User: The target is a DUF6522 family protein from Roseobacteraceae, possibly a single domain of it, and the binder is a nanobody.

Target sequence: MKLSLANGQVTVDGADLAPLLAMEPDGLRRKMRDGDVRILSETGEGDDAGRQRVTFWTKQWRVRLTCDAEGVVVKQSRARIGP

Starting nanobody: EVQLVESGGGLVQAGGSLRLSCAASGRTSSILIMGWFRQAPGKERTFVARISRSSGSTYYADSVKGRFTISRDNAKNTVYLQMNSLKPEDTAIYYCAALEASGGIIFKFYWGQGTQVTVSS

Co-folded model of the target and the binder:
């Protein structure tokens, strides 16, 4: 899976993201439109220097993707945070 | 492409108020959500508030509920953050953010350059 990380912007394909959040692409689009998916992008420090971490939240899940400088996901985690 | 420009930051005493503005330009018709994040020195960027372009529904971080109000002017492609009862812990760079959906399922997230808010005791 690869993200685009240009000019402080993050581009993600909903077909790739939706399964990670346990939903269908159409469901993900509705949640995005309603503001029910939060995102944060952070630059890495220390051992992760030169990488970025992108976090997505829904009510149920937190998904974290660590990306190299080209946007290739090198680490992935998912944690349940709600019912 | 979408460009976001924040304004309205500054120095204010605790208990005071500020109003931030964020104007979006470029291909704004695909914007679904606009909102605000903030980053204190040496800390992670954290969520503050967001508003849906279509429904106008709002959502706030617990730390700002009751003190901050997000609003929009769709004709100007602008969102506002009214910040009341400011505290020193609100000191941060405030970033406007926007979510665009292009191609139906391609999601693009934008941040502005940020505006400094400093709350003195």
């Amino acid at each position: 899976m690869k993200l685009s990380l240009a000019n402080g912007q993050v581009t993600v394909d909903g077909a790739d993201l939706a399964p990670l959040l346990a939903m269908e692409p159409d469901g993900l689009r509705r949640k995005m439109r309603d503001g029910d998916v939060r995102i944060l992008s952070e630059t890495g420090e220390g051992d992760d220097a030169g990488r970025q971490r992108v976090t997505f939240w829904t009510k149920q899940w937190r998904v974290r993707l660590t990306c190299d400088a080209e946007g290739v996901v090198v680490k992935q985690s998912r944690a349940r945070i709600g019912p | 492409e979408v460009q976001l420009v924040e304004s309205g930051g500054g120095l204010v005493q605790a208990g005071g108020s500020l109003r931030l503005s964020c104007a979006a330009s470029g291909r704004t018709s695909s914007i679904l959500i606009m909102g605000w994040f903030r980053q204190a020195p040496g800390k992670e960027r954290t969520f503050v508030a967001r508003i849906s372009r279509s429904s106008g529904s709002t959502y706030y971080a617990d730390s700002v509920k009751g003190r901050f109000t997000i609003s929009r002017d769709n004709a100007k492609n602008t969102v506002y953050l009214q910040m009341n009862s400011l505290k020193p812990e609100d000191t941060a760079i405030y970033y406007c953010a926007a979510l665009e959906a292009s191609g139906g399922i391609i999601f693009k997230f934008y941040w502005g350059q940020g505006t400094q808010v400093t709350v003195s005791s």

What is the site like?

Reply: It spans the target's strand from Gln9 to Asp13, a helical patch around Leu28, Arg29 and Met32, the loop holding Gly35 and Asp36, and the strand from Arg38 to Glu42. The binder's CDR3 pairs backbone to backbone with the first strand, CDR1 and CDR2 meet the helix and loop, and framework residues cover the second strand. Numbering is sequential along each chain, with no antibody scheme. Nothing here is measured: the structures are computed, and each effect is judged from the predicted interface.

User: The binder's Phe107, in CDR3, has a backbone hydrogen bond to the target's Val12 and packs against Val12, Gly14, Leu28, Arg29 and Met32. Would Phe107Tyr strengthen the predicted grip?

Reply: Yes, predicted binding strengthens, and this mutant becomes the running best. Tyrosine keeps the backbone bond and the packing on Gly14, Leu28 and Met32. Elsewhere, the binder's Glu44 gains a salt bridge to the target's Arg64, and its Trp111 meets the target's Leu40. The ring still seems to suit this largely nonpolar patch, but the hydroxyl has no evident partner to explain the gain.

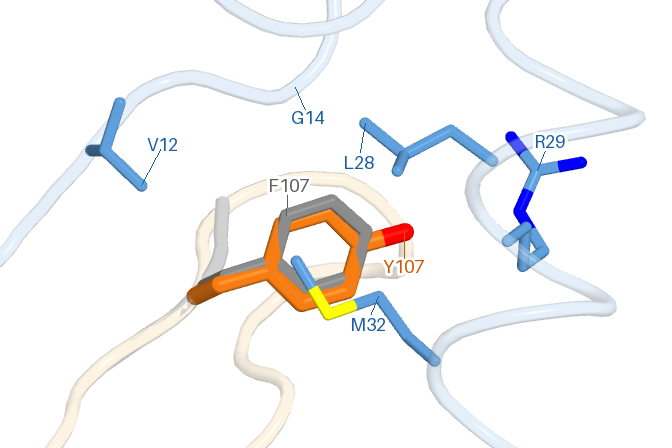
Phe107Tyr beside the target's Val12, Gly14, Leu28, Arg29 and Met32, with the old side chain gray, the new one orange and target residues blue. Dashes in these pictures mark polar contacts in a single prediction; the description keeps to bonds found in a majority of the models.

User: Ile33, in CDR1, rests on the target's Gly35. Phe109, in CDR3, bonds to the backbone of the target's Val10 and packs against Val10, Met32 and Ile39. What would you expect from Ile33Val with Phe109Gln?

Reply: They probably strengthen binding, and both are carried forward. Val33 still touches Gly35. Gln109 keeps the Val10 bond and Ile39 packing, and adds a hydrogen bond to Ile39's backbone. The binder's Trp111 gains a bond to the backbone of the target's Gly8, while the Glu44 bridge to Arg64 disappears. An amide may suit exposed backbone, though neither change can be credited alone.

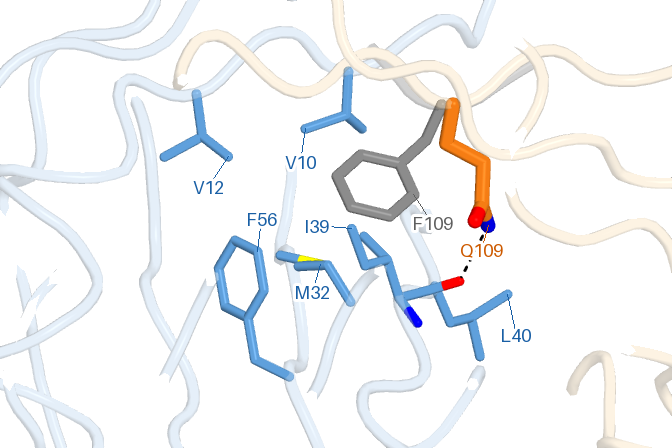
Phe109Gln with the target's Val10, Met32, Ile39 and Leu40.

User: Ser52, in CDR2, hydrogen-bonds to the backbone of the target's Arg33 and touches Asp34. Is the Ser52Arg mutant predicted to bind more tightly than the running best?

Reply: No, far less tightly in the prediction, so serine stays. No reliable binding arrangement emerges. Arginine may be too long for a spot so close to the target's backbone.

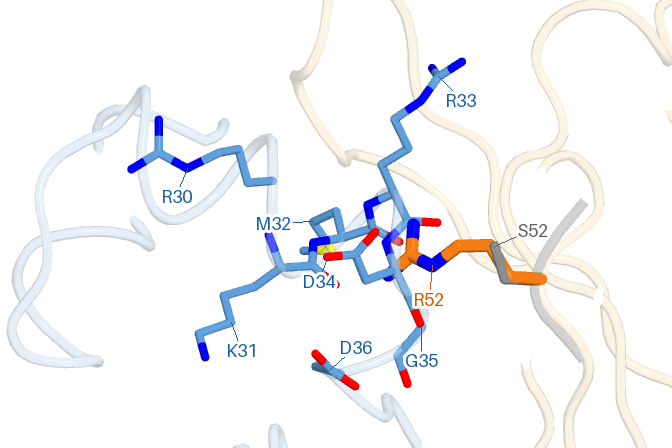
Ser52Arg laid onto the earlier design's pose, near the target's Arg33, Asp34 and Gly35.

User: Ile105, in CDR3, shares a backbone hydrogen bond with the target's Gly14. Suppose Ile105Asp were introduced. What would happen to binding?

Reply: It would likely improve, making this mutant the running best. Aspartate preserves the backbone bond and adds a salt bridge to the target's Arg29. The gain plausibly comes from giving that positive charge a partner, which isoleucine cannot do.

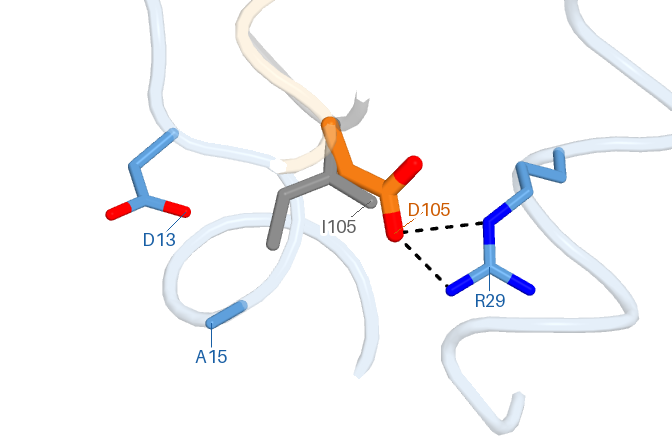
Ile105Asp with the target's Asp13, Ala15 and Arg29.

User: Tyr59, in CDR2, grazes the target's Arg38, and Tyr110, in CDR3, lies against its Gln9. Is it correct that Tyr59Trp with Tyr110Glu outperforms the running best?

Reply: Incorrect; it is predicted to underperform, and both changes are dropped. Trp59 only brushes the target's Lys59, while Glu110 touches Gln9 and hydrogen-bonds to it. An exposed hydrogen bond may not repay the loss of a ring, but either change could be responsible.

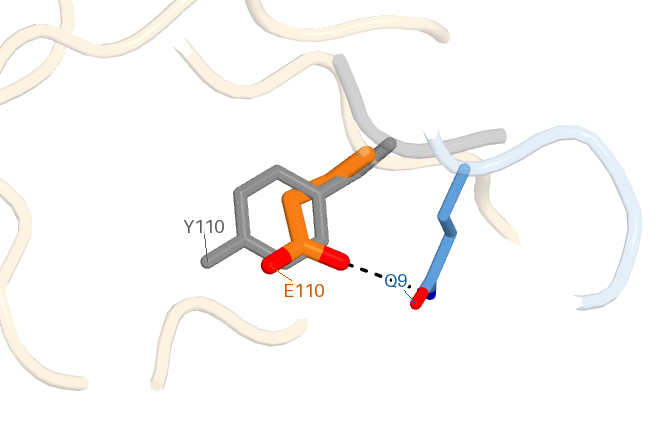
Tyr110Glu beside the target's Gln9.

User: Tyr107 sits against the target's Gly14, Leu28 and Met32, and Tyr59 is at the fringe by its Arg38. Does Tyr59Glu with Tyr107Gln sacrifice binding strength?

Reply: Yes, a great deal of predicted strength is sacrificed, and neither is kept. The model cannot place this mutant with confidence. Removing the ring from the nonpolar patch is a plausible cause, although the pair leaves that unproven.

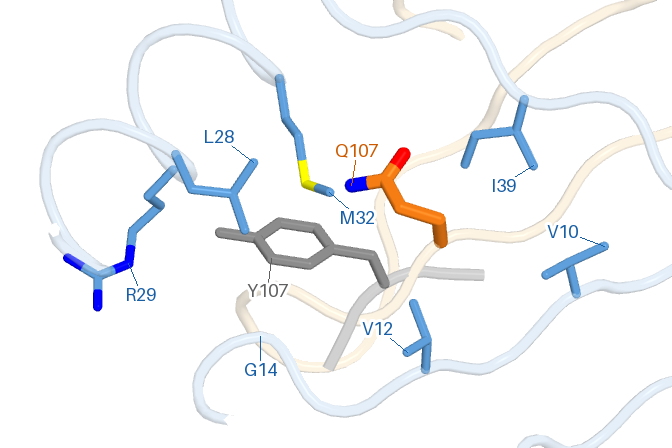
Tyr107Gln among the target's Val12, Gly14, Leu28 and Met32.

User: With Asp105 now in the binder, Ser52 still bonds to the backbone of the target's Arg33. Would Ser52Arg strengthen the grip in this setting?

Reply: No, it plainly weakens the modelled grip, so serine remains. This time the arginine has a defined position, touching the target's Asp34 and forming a salt bridge with it, but the Arg33 bond is gone. A short side chain reaching the backbone appears more useful here than a charge pair.

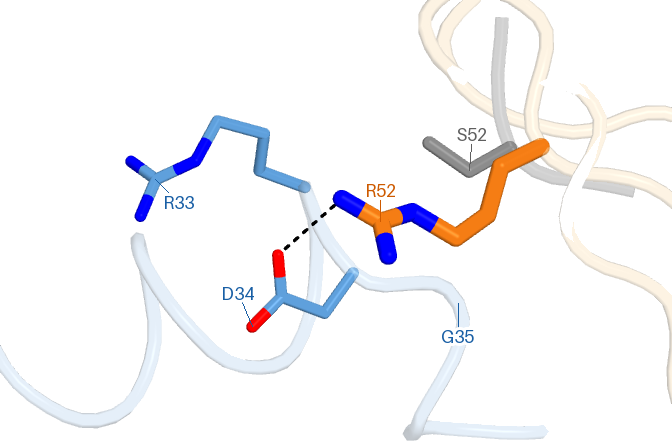
Ser52Arg with the target's Arg33, Asp34 and Gly35.

User: Val33 rests on the target's Gly35. What would you expect Val33Tyr to do to binding, if anything?

Reply: Probably weaken it, so valine is retained. Tyrosine still contacts Gly35 and adds a hydrogen bond to the backbone of the target's Val37. Fitting a large ring against this loop may cost more than the bond returns.

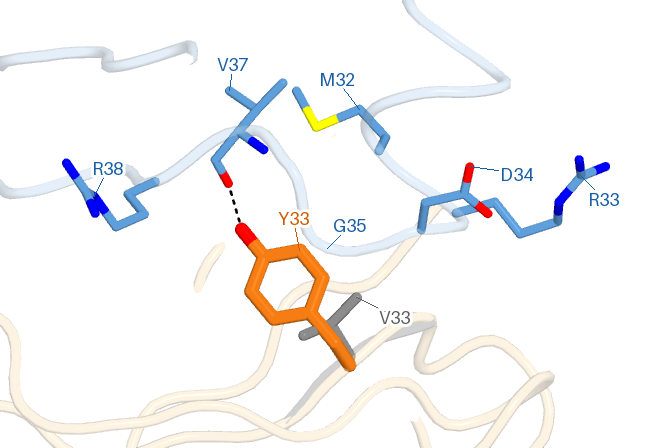
Val33Tyr near the target's Met32, Gly35 and Val37.

User: Tyr107 covers the target's Gly14, Leu28 and Met32. Does the Tyr107Ile mutant bind more tightly than the running best in the model?

Reply: No, its predicted binding is much weaker, and it is discarded. There is no dependable pose to inspect. Isoleucine is nonpolar but branched, so the patch may require a broad, flat side chain.

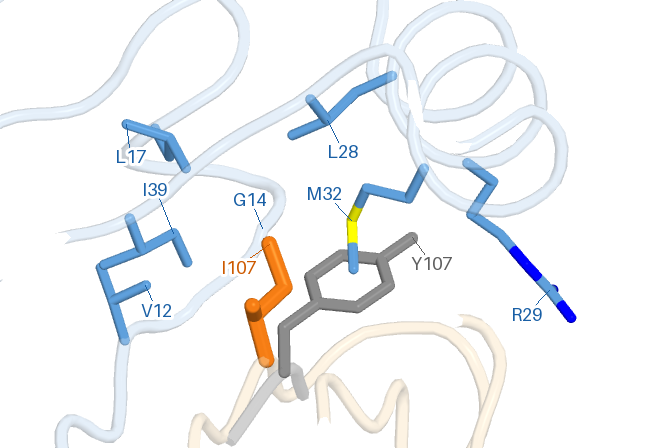
Tyr107Ile with the target's Val12, Gly14, Leu28 and Met32.

User: Arg50, in CDR2, bonds to the backbone of the target's Asp34 and Gly35, packs on Gly35 and forms a salt bridge with Asp36. Tyr110 touches the target's Gln9. Suppose Arg50Lys and Tyr110Phe were introduced. What would happen?

Reply: Binding would probably weaken sharply, so both are left behind. Lys50 bonds to the backbone of Gly35 and Val37, but loses Asp34 and Asp36 and sits near the target's like-charged Arg38. The binder's Tyr59 picks up bonds to Asp34 and Asp36, and Phe110 still touches Gln9. Lysine may be unable to reproduce arginine's forked bonding, though the changes are not separated.

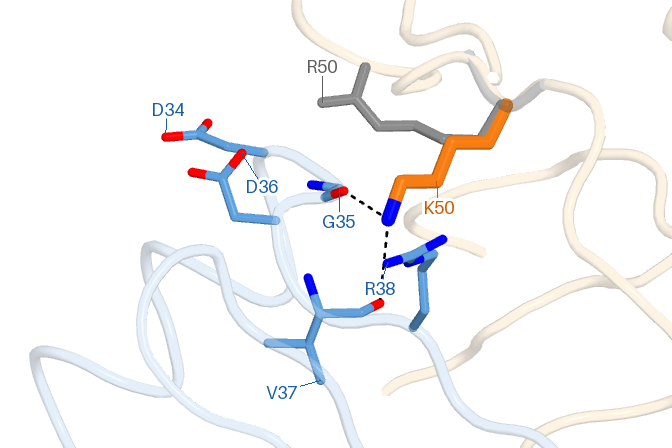
Arg50Lys beside the target's Asp34, Gly35, Asp36, Val37 and Arg38.

User: Is it correct that Val33Pro, at the contact with the target's Gly35, outperforms the running best?

Reply: Incorrect; it is predicted to fall far short, and valine stays. Proline touches Gly35 too, so the contacts offer no explanation. Its constrained backbone and missing amide hydrogen might distort CDR1.

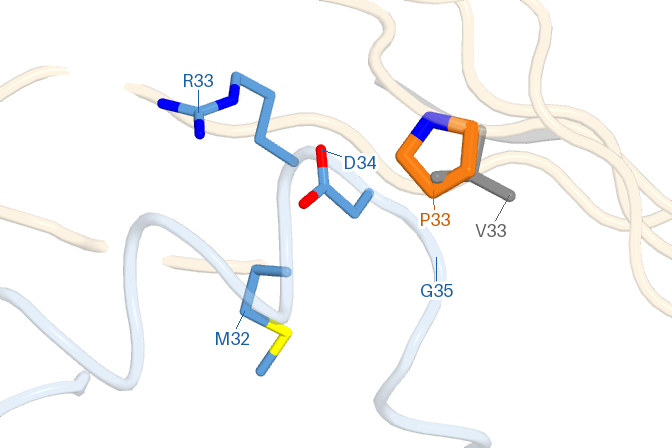
Val33Pro with the target's Met32, Arg33, Asp34 and Gly35.

User: Does Tyr107Leu, replacing the ring that lies on the target's Gly14, Leu28 and Met32, sacrifice binding strength?

Reply: Yes, the predicted loss is large, and tyrosine is kept. The binder's placement becomes uncertain. Since leucine fares like isoleucine, being hydrophobic is apparently not enough here.

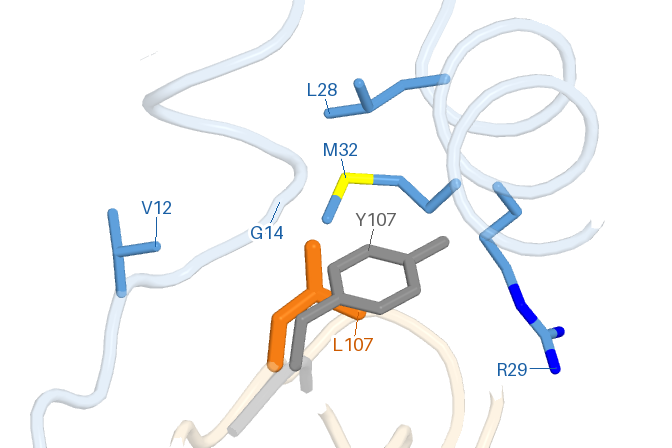
Tyr107Leu near the target's Val12, Gly14, Leu28 and Met32.

User: Tyr59 makes only glancing contact with the target's Arg38. Would Tyr59Arg strengthen the grip?

Reply: No, predicted binding stays roughly where it was, and the running best stands. Arg59 forms a salt bridge with the target's Asp36. That acid already pairs with the binder's Arg50, so a second partner may add little.

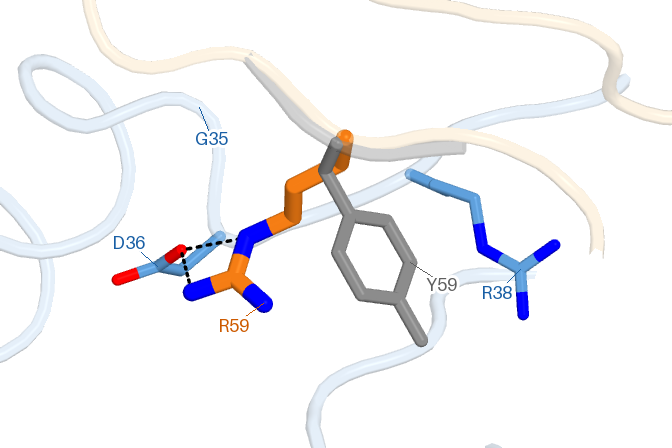
Tyr59Arg with the target's Gly35, Asp36 and Arg38.

User: What would you expect from Tyr107Lys, where the tyrosine packs against the target's Gly14, Leu28 and Met32?

Reply: It probably weakens binding severely and is not adopted. The prediction settles on no trustworthy complex. Lysine lacks the flat ring and would bring a positive charge to a nonpolar patch beside the target's Arg29, both likely drawbacks.

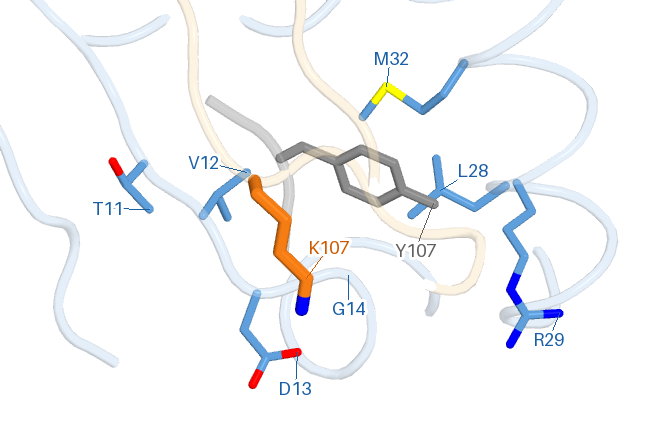
Tyr107Lys laid onto the earlier design's pose, by the target's Gly14, Leu28, Arg29 and Met32.

User: Ser54, in CDR2, just brushes the target's Arg33. Is the Ser54Asn mutant expected to bind more tightly than the running best?

Reply: No, about as tightly in the prediction, so serine is left in place. Asparagine is equally peripheral, although the binder's Ser52 loses its bond to Arg33. That suggests this bond is dispensable, and that bulk matters more to the Ser52Arg results.

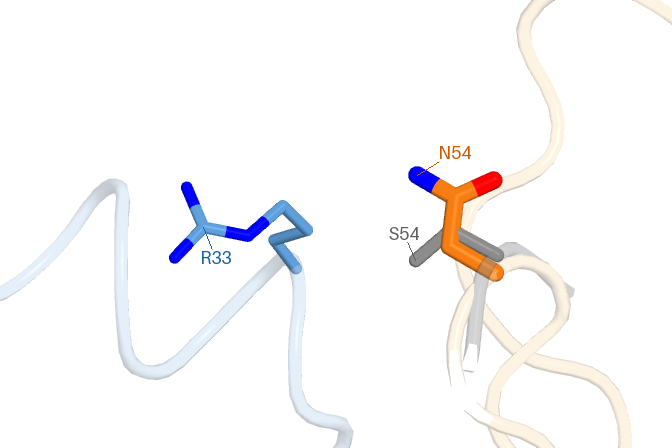
Ser54Asn beside the target's Arg33.

User: Arg50 engages the target's Asp34, Gly35 and Asp36, while Tyr107 covers its Gly14, Leu28 and Met32. Suppose Arg50Ser and Tyr107Phe were introduced together. What would happen to binding?

Reply: It would probably weaken, and neither is carried forward. Phe107 keeps the tyrosine's contacts. Ser50 hardly reaches Gly35, and the binder's Tyr59 takes up contacts with Gly35 and Asp36. Losing arginine's network may hurt, but phenylalanine also ranked below tyrosine earlier, so both could contribute.

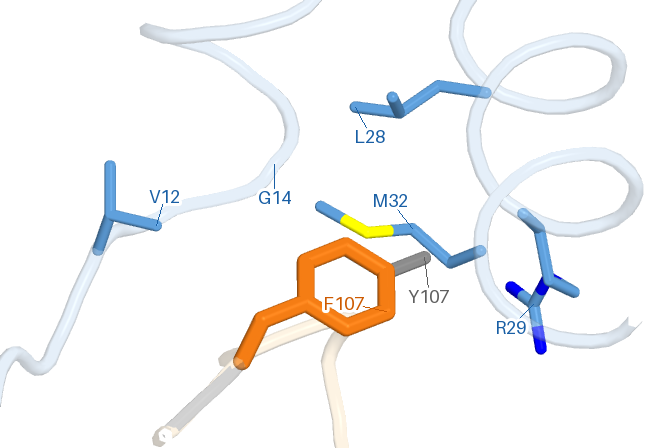
Tyr107Phe with the target's Val12, Gly14, Leu28 and Met32.

User: Val33 lies against the target's Gly35. Is it correct that Val33Trp outperforms the running best?

Reply: Incorrect; its computed binding is far poorer, so it is set aside. Tryptophan contacts Gly35 and gains no other partner. With tyrosine also unfavorable, space here appears limited.

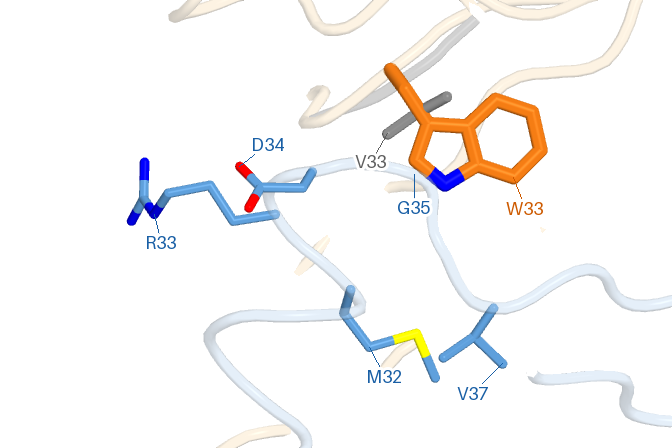
Val33Trp near the target's Met32, Gly35 and Val37.

User: Leu32, in CDR1, packs against the target's Met32 and Arg33. Does Leu32Phe sacrifice binding strength?

Reply: Yes, heavily according to the prediction, and leucine remains. Phenylalanine touches the same residues, but the binder's Leu99 loses contact with the target's Met32. The larger ring may disturb the packing around that methionine.

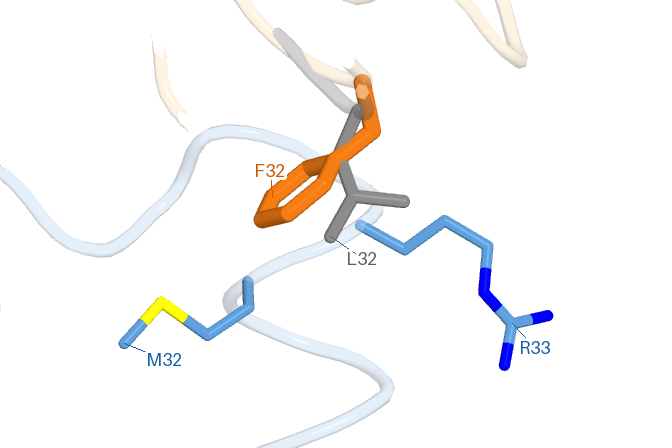
Leu32Phe against the target's Met32 and Arg33.

User: Ile106, in CDR3, packs against the target's Asp13. Would Ile106Pro strengthen the grip?

Reply: No, it greatly weakens the predicted grip and is not kept. Proline touches the target's Thr11 instead, and the binder's Asp105 loses both its backbone bond to Gly14 and its salt bridge to Arg29. Proline likely bends CDR3 away from the strand it pairs with.

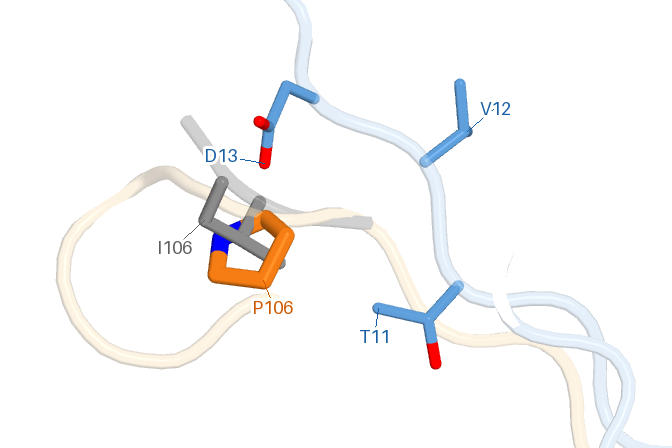
Ile106Pro with the target's Thr11, Val12 and Asp13.

User: Which design is best overall?

Reply: The one carrying Ile33Val, Ile105Asp, Phe107Tyr and Phe109Gln. It is predicted to bind far better than the starting nanobody, with a confidently modelled interface.

Final sequence: EVQLVESGGGLVQAGGSLRLSCAASGRTSSILVMGWFRQAPGKERTFVARISRSSGSTYYADSVKGRFTISRDNAKNTVYLQMNSLKPEDTAIYYCAALEASGGDIYKQYWGQGTQVTVSS

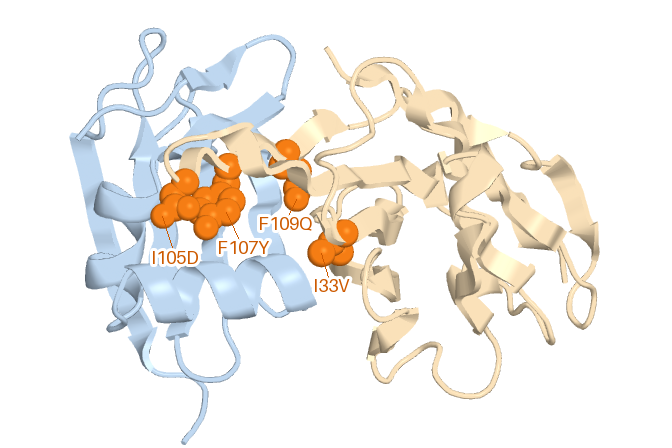
The whole final complex, with the target pale blue, the binder pale orange and side chains that differ from the start as orange spheres.

User: What does this target want from a binder?

Reply: The predictions favor a CDR3 whose positions 105, 107 and 109 pair with the backbone of the target's Gly14, Val12 and Val10. They favor an aromatic ring at 107, preferably tyrosine, over the target's Leu28 and Met32, and aspartate at 105 facing its Arg29. Glutamine at 109 suits the backbone of the target's Ile39, though it appears only alongside Val33.

Along the target's helix and loop, they favor modest side chains in the binder: leucine at 32, valine at 33 and serine at 52. Arg50 looks worth keeping for the target's Asp34 to Asp36, on evidence from paired changes. Framework residues Phe37, Arg45, Phe47 and Trp111 cover the target's Arg38 and Leu40, but are untested. The binder tolerates asparagine at 54 and arginine at 59 without gain.

The predictions argue against nonaromatic residues at 107, large rings at 32 or 33, arginine at 52, and proline at 33 or 106, and they favor an added hydrogen bond or salt bridge only where the side chain also seems to fit.